Side chain changes in a minibinder against a Thermoanaerobacterium 5' nucleotidase

The starting design was a 77-residue, three-helix minibinder that sat against an NT5C-type 5' nucleotidase from Thermoanaerobacterium, mainly through its first helix. All structures and outcomes described here were computed, not measured.

Target: MINIMYFSGKVKDLRKFTNILTNVKGKLICCDIDNTLADVNTQLKKAGYDISKYPNPVLDQDFWTSYEALQMFIKAQKIKNTCKILDVLEELGADIFFATSRDIKLKQLTRKWIDKQGIWNFHEIYFTVSKHILEADVYVEDDPEQISKLLSLGKPVLIPSWQYNQGFDNENAIYFNI

Starting design: HFSKAKIKKFKKIILEELTKAMQQFYVDLDKLQESLGRPLSDEEIMALLAVRLAGTVKQIAKNLGITEQDVYDILAT

Computed backbone of the complex, before any changes:
Amino acid sequence: MINIMYFSGKVKDLRKFTNILTNVKGKLICCDIDNTLADVNTQLKKAGYDISKYPNPVLDQDFWTSYEALQMFIKAQKIKNTCKILDVLEELGADIFFATSRDIKLKQLTRKWIDKQGIWNFHEIYFTVSKHILEADVYVEDDPEQISKLLSLGKPVLIPSWQYNQGFDNENAIYFNI
Amino acid sequence: HFSKAKIKKFKKIILEELTKAMQQFYVDLDKLQESLGRPLSDEEIMALLAVRLAGTVKQIAKNLGITEQDVYDILAT
């Protein structure tokens, strides 16, 4: 069935998404990886970490460079609804790019993971903490700090609904279900 | 069974037509709510949208010379 019917359940978000679809040809889409494309949160939850709040101070730089975190990146499954959204955008003429704040040392692991998930319709992966400098037309992002920055710049943001990123009441904030 | 190239061509056409139908649906919805003097609930709106999109799929299938099931199958690729 039509993926648009599945991923919102709220008319306001579906209407906003429809507006993006009508003007997406030739546009650049910047999509985050962790908890936007890759479901790392489910791996965190299985290991007993609290995923209800952002930031979680136990999930610091030492954690994200640990062997435990590496195994979570490897085991994470793609977020199907994000992939469906990207597929629709690409079919309507958008160019898809990924951007991640993962350490650049994880470049090969990240590319292998994307290949394993069967994700092919994208141009490149950028390893950067400053995603807004890529000057994309539309962003797909879960991180509240990044969402807030992008919305302040007037950028449309498609937001996978996590407990920690609720509450952005903005014409450019578009929630979709995971 | 369609070739990969034909599936991609049809998928683009189908998505473009569904997007147009959704845009027109929201125009018609605004007029309906104004005429009624009240907003519809999200459940009422989604039911009306489902009917509109089903009718659009039927028209797309006719215009492309394929079945309605073919349209749904192509969208699922």

Along binder helix 1, Leu15 lay against target Val88, Glu91 and Leu92, and Leu18 against target Ile2. Binder Thr19, Met22, Gln23 and Tyr26 followed the target helix from Leu14 to Thr22. Salt bridges flanked this strip, joining binder Lys8 to target Glu90 and Glu91, Lys11 to target Asp87, and Asp30 to target Arg15. On helix 2, binder Asp42, Ile45 and Met46 gathered around target Val11.

The first variant, L15H/D42Y/M46V, ranked far lower than the start. It put a polar ring in place of binder Leu15 and altered two neighbours of target Val11, including Asp42, which had hydrogen-bonded to that valine's backbone. No reliable pose emerged, and the damage could not be assigned to one change.

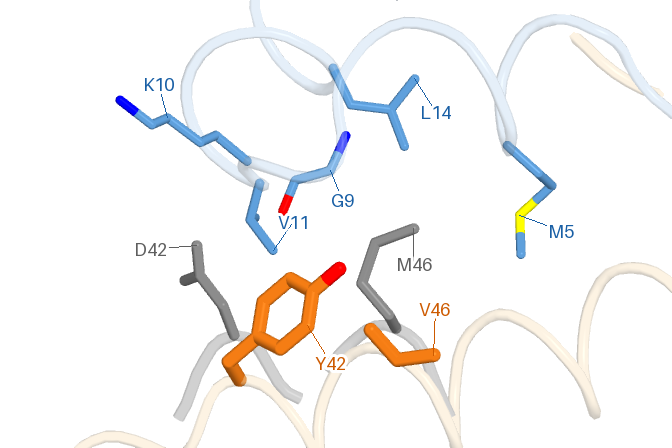
D42Y/M46V overlaid on the earlier pose near target Met5, Val11 and Leu14, with old side chains gray, new ones orange and target residues blue. These views use one predicted model apiece and draw its polar contacts as dashes; some don't hold up in repeat predictions, and the text doesn't count them.

L15Y/I45R/L53S was predicted to weaken binding greatly. The three original side chains had touched the target around Val88, Val11 and Met5, respectively. Exchanging them for a bulky ring, a charge and a small hydroxyl plausibly spoiled the nonpolar fit, although the new placement was uncertain.

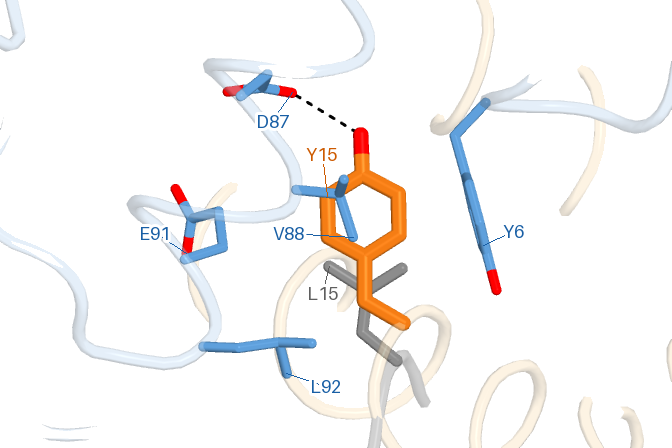
L15Y beside target Val88, Glu91 and Leu92.

With K8R/M22W/Q23N, the modelled interface deteriorated badly. Binder position 8 kept its charge, but a large indole replaced the flexible methionine against target Leu14 and Thr18, and the amide touching target Thr22 was shortened. Crowding was one possible cause, with no dependable pose to confirm it.

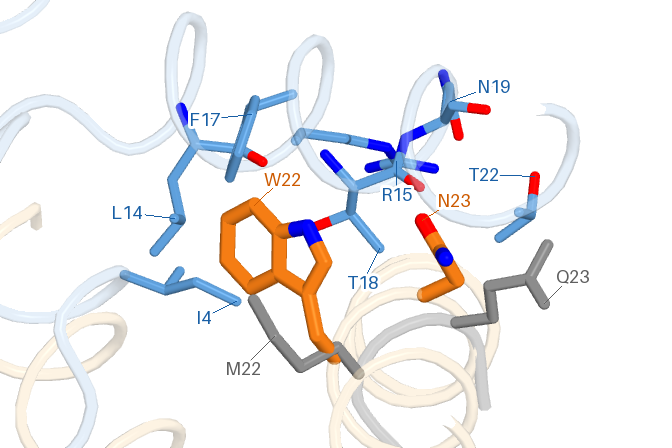
M22W/Q23N overlaid on the earlier pose near target Leu14, Thr18 and Thr22.

L15W/M22I was expected to reduce affinity sharply. Binder Trp15 kept target Val88 and reached Ile4 but left Glu91 and Leu92, while binder Ile22 traded target Leu14 for Ile4. Binder Asp42 also lost its hydrogen bond. Both replacements were hydrophobic, suggesting that shape mattered as well as greasiness.

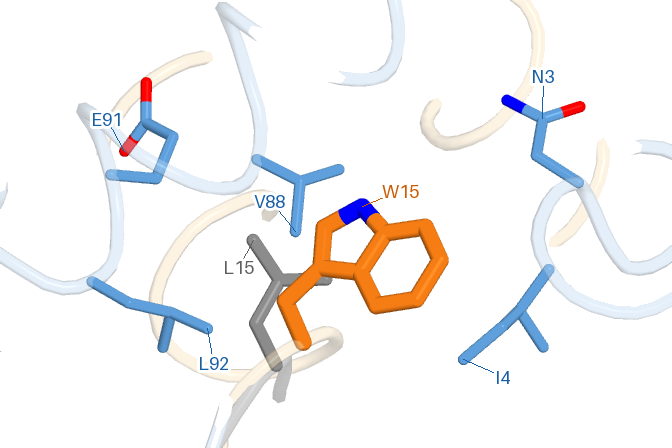
L15W among target Ile4, Val88, Glu91 and Leu92.

L18K alone was predicted to diminish binding severely. The leucine had rested on target Ile2, and with lysine the binder could not be placed reliably. The likely cost was stripping water from a charge to set it against a nonpolar side chain.

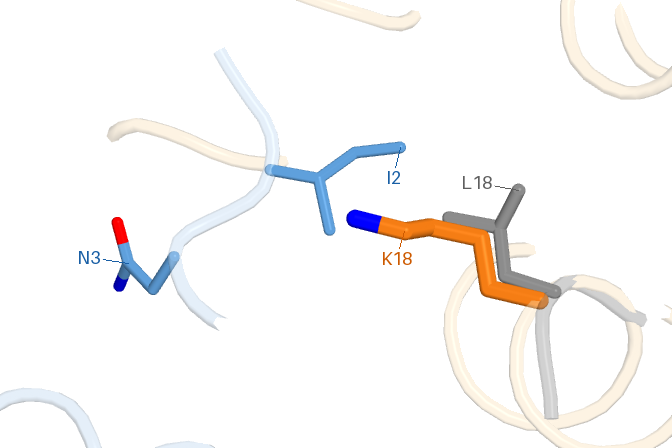
L18K overlaid on the earlier pose beside target Ile2 and Asn3.

A50N, on helix 2, ranked higher and became the best design so far. Alanine had made no lasting contact and asparagine only grazed target Ile4, but the pose shifted. Binder Leu15 and Leu18 gained target Met5, and binder Met46 exchanged target Leu14 for Ile2. That packing may have outweighed losing binder Lys11's salt bridge and Asp42's hydrogen bond.

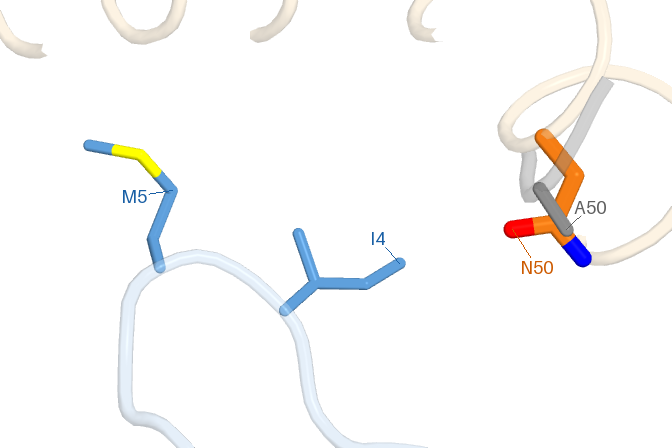
A50N next to target Ile4 and Met5.

Added to that design, K11R/K12D was predicted to weaken binding substantially. Binder position 11 moved from target Tyr6 into a salt bridge with Glu91, but Asp12 put a negative charge beside that same glutamate, where Lys12 had rested. The pose shifted, and binder Leu15 lost target Met5 and Leu92. Repulsion and poorer packing probably cost more than the bridge supplied.

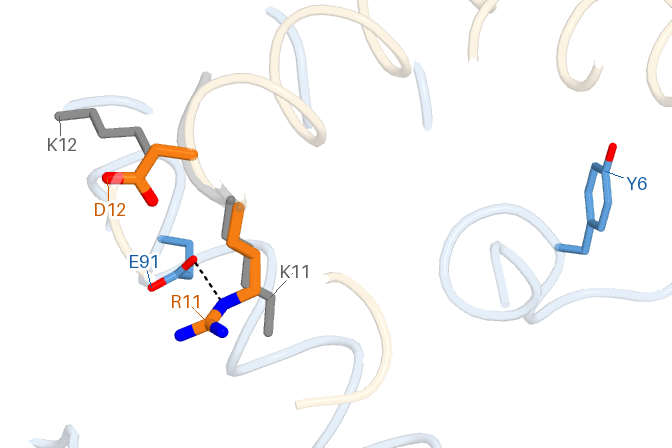
K11R/K12D with target Tyr6 and Glu91.

K8N/E16T/Y26S ranked far below the best design so far. It removed the charge paired with target Glu91, altered a light contact with target Leu92, and took away the ring lying on target Arg15 and Thr18. Any of these could have contributed, and no trustworthy pose remained.

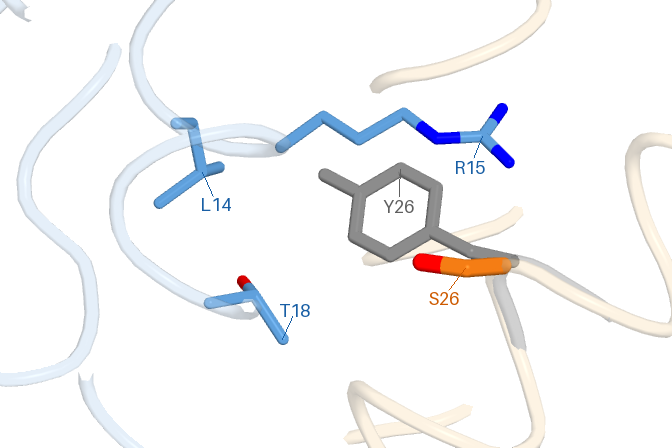
Y26S overlaid on the earlier pose near target Leu14, Arg15 and Thr18.

For Y26D/L75Y, the modelled interface deteriorated greatly. Aspartate might seem a natural partner for target Arg15, but it lacks the broad surface that binder Tyr26 had offered. Binder Leu75, on helix 3, had made a backbone hydrogen bond to target Tyr6. The variant's pose was unresolved, and either change could have been responsible.

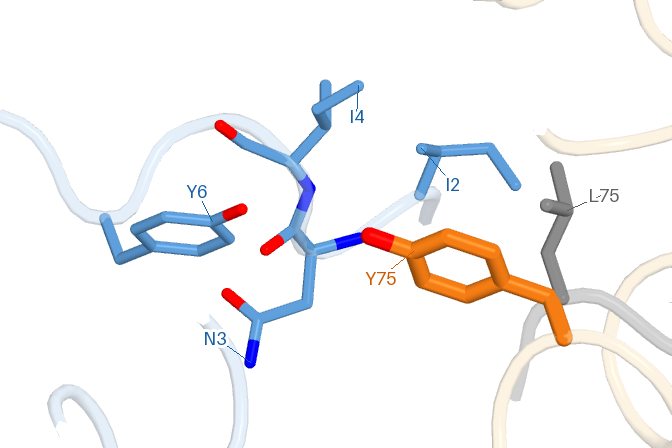
L75Y near target Ile2, Ile4 and Tyr6.

K12Q/T19Q was expected to reduce affinity markedly. Binder Gln12 only brushed target Glu91, where lysine had packed, and Gln19 kept target Leu21 but lost Thr22. Binder Lys11 regained its bridge to target Asp87, and Gln23 formed a hydrogen bond to target Thr22, yet these polar gains apparently did not repay the looser fit.

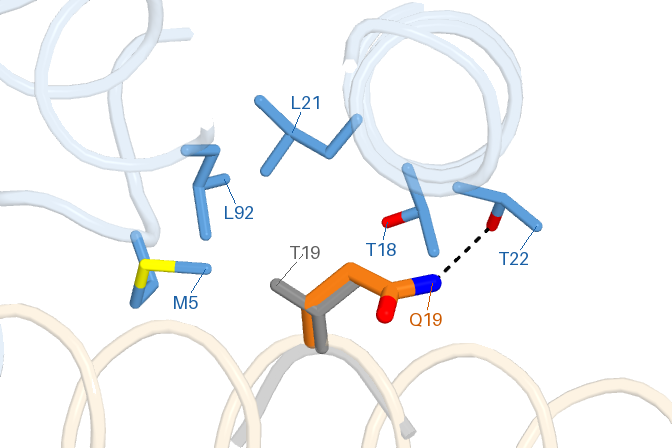
T19Q among target Thr18, Leu21, Thr22 and Leu92.

Y26F/N63D was predicted to strengthen binding, and both changes were carried forward. Binder Phe26 kept target Arg15 and Thr18 and added Leu14, although binder Met22 lost target Ile4. Position 63, on helix 2, had no stable target contact before or after. A ring without its hydroxyl may have suited the leucine better, but neither change was tested alone.

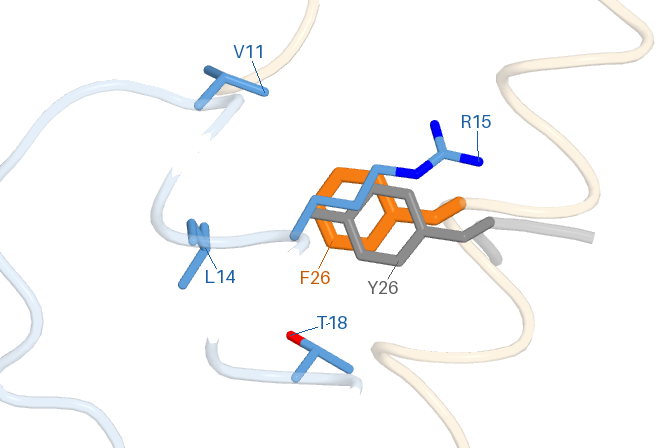
Y26F with target Val11, Leu14, Arg15 and Thr18.

V57Y, on helix 2, ranked lower. Valine had lightly touched target Met1, whereas tyrosine found no steady partner, and binder Met46 lost target Val11. The added bulk seemed to disturb packing elsewhere while contributing none itself.

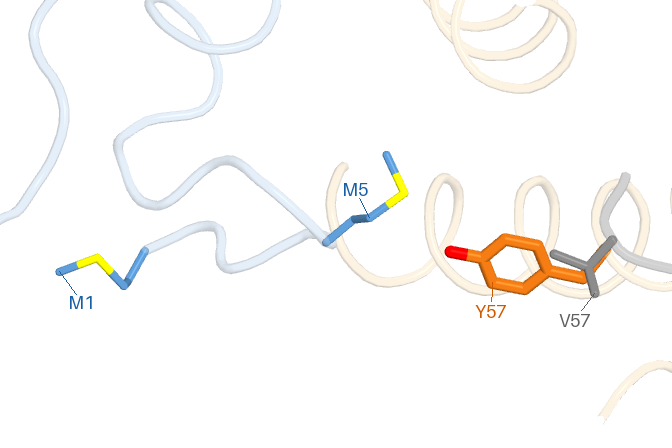
V57Y near target Met1 and Met5.

Q23A left predicted binding about the same and was not kept. Glutamine had leaned on target Thr22, while alanine only skimmed Thr18 and Thr22. Binder Asp42 recovered its hydrogen bond and Met46 its contact with target Leu14, so either these compensated or the glutamine had added little.

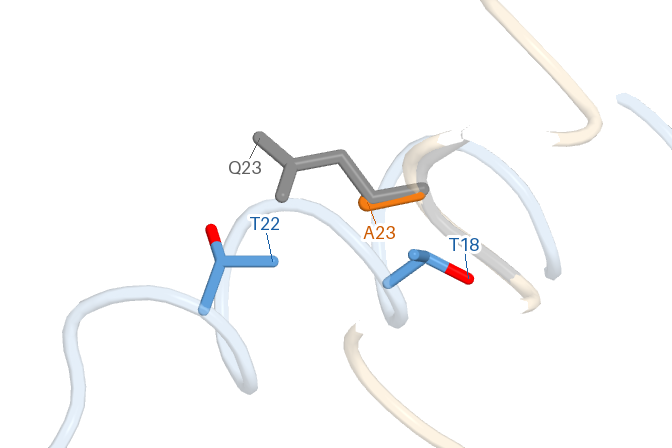
Q23A beside target Thr18 and Thr22.

Q23A/V27K/S35A was expected to enhance affinity and became the best design so far. Binder Ala23 again skimmed the two threonines, and positions 27 and 35 had no lasting target contacts in either form, so the contacts did not explain the gain. Since Q23A alone had been neutral, one or both added changes mattered, perhaps because lysine and alanine favor a helix more than valine and serine do.

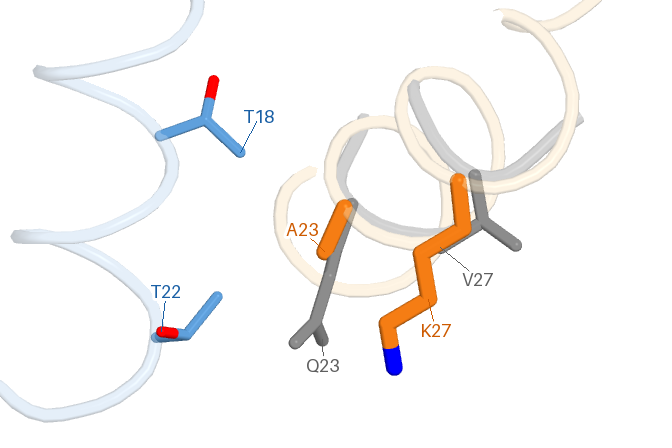
Q23A/V27K with target Thr18 and Thr22.

T19I/D42T was predicted to diminish binding steeply. Binder Ile19 kept target Leu21 and Thr22 and added Leu92, but binder Leu15 and Glu16 lost that leucine. Binder Thr42 held target Val11 more loosely than aspartate had, and Leu18 lost target Met5. New helix 2 contacts with target Tyr6 apparently could not replace the displaced ones.

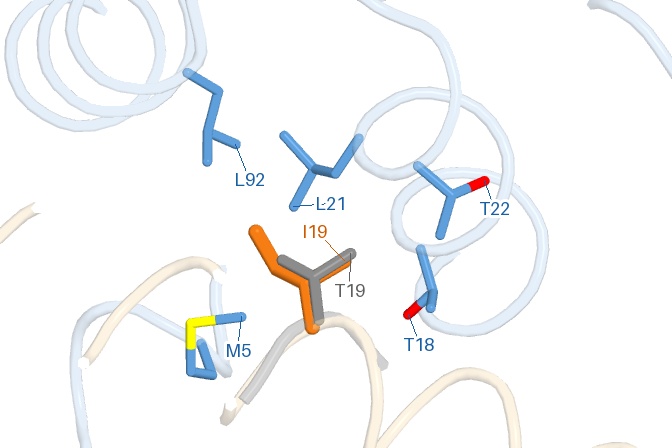
T19I among target Met5, Leu21, Thr22 and Leu92.

With K11D/L53F/L75K, the modelled interface deteriorated. Binder Phe53 settled on target Met5, where leucine had only grazed target Ile2 and Ile4. However, Asp11 replaced a lysine resting on target Glu91 with a like charge, binder Lys8 lost its salt bridge there, and position 75 lost its backbone hydrogen bond to target Tyr6. These losses probably outweighed the new packing.

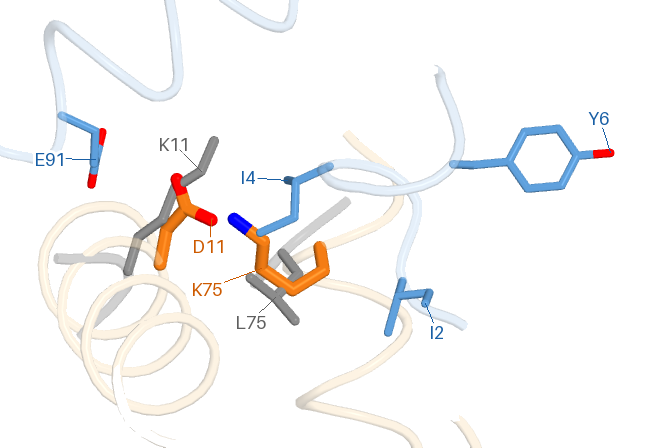
K11D/L75K with target Ile2, Ile4, Tyr6 and Glu91.

The best design overall carried Q23A/Y26F/V27K/S35A/A50N/N63D. It ranked far higher than the start, and its interface was predicted with confidence.

Final design: HFSKAKIKKFKKIILEELTKAMAQFFKDLDKLQEALGRPLSDEEIMALLNVRLAGTVKQIAKDLGITEQDVYDILAT

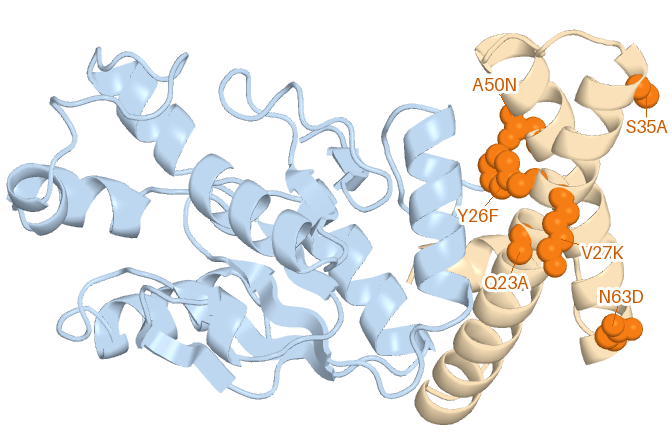
The whole final complex, with the target pale blue, the binder pale orange and side chains that differ from the start as orange spheres.

Against this target, the predictions favored a closely fitting, mostly nonpolar stripe on binder helix 1. Leu15, Leu18 and Met22 converged on target Met5, a compact Thr19 met target Leu21 and Thr22, and an aromatic ring at binder position 26 covered target Leu14, Arg15 and Thr18. Complementary charges framed the stripe, with binder Lys8 and Lys11 near target Glu91 and binder Asp30 opposite target Arg15. Binder Asp42, Ile45 and Met46 enclosed target Val11, and Leu75 kept a backbone hydrogen bond to target Tyr6. Asparagine at binder position 50 helped, seemingly by adjusting the pose, and alanine sufficed at 23.

The predictions disfavored lysine at binder position 18 and tyrosine at 57, each tested alone. Combined changes suggested also avoiding acids at 11 or 12, rings at 15, small polar residues at 26, and reshaped side chains at 19, 22 or 42. A new contact tended not to pay when it displaced the packing along helix 1.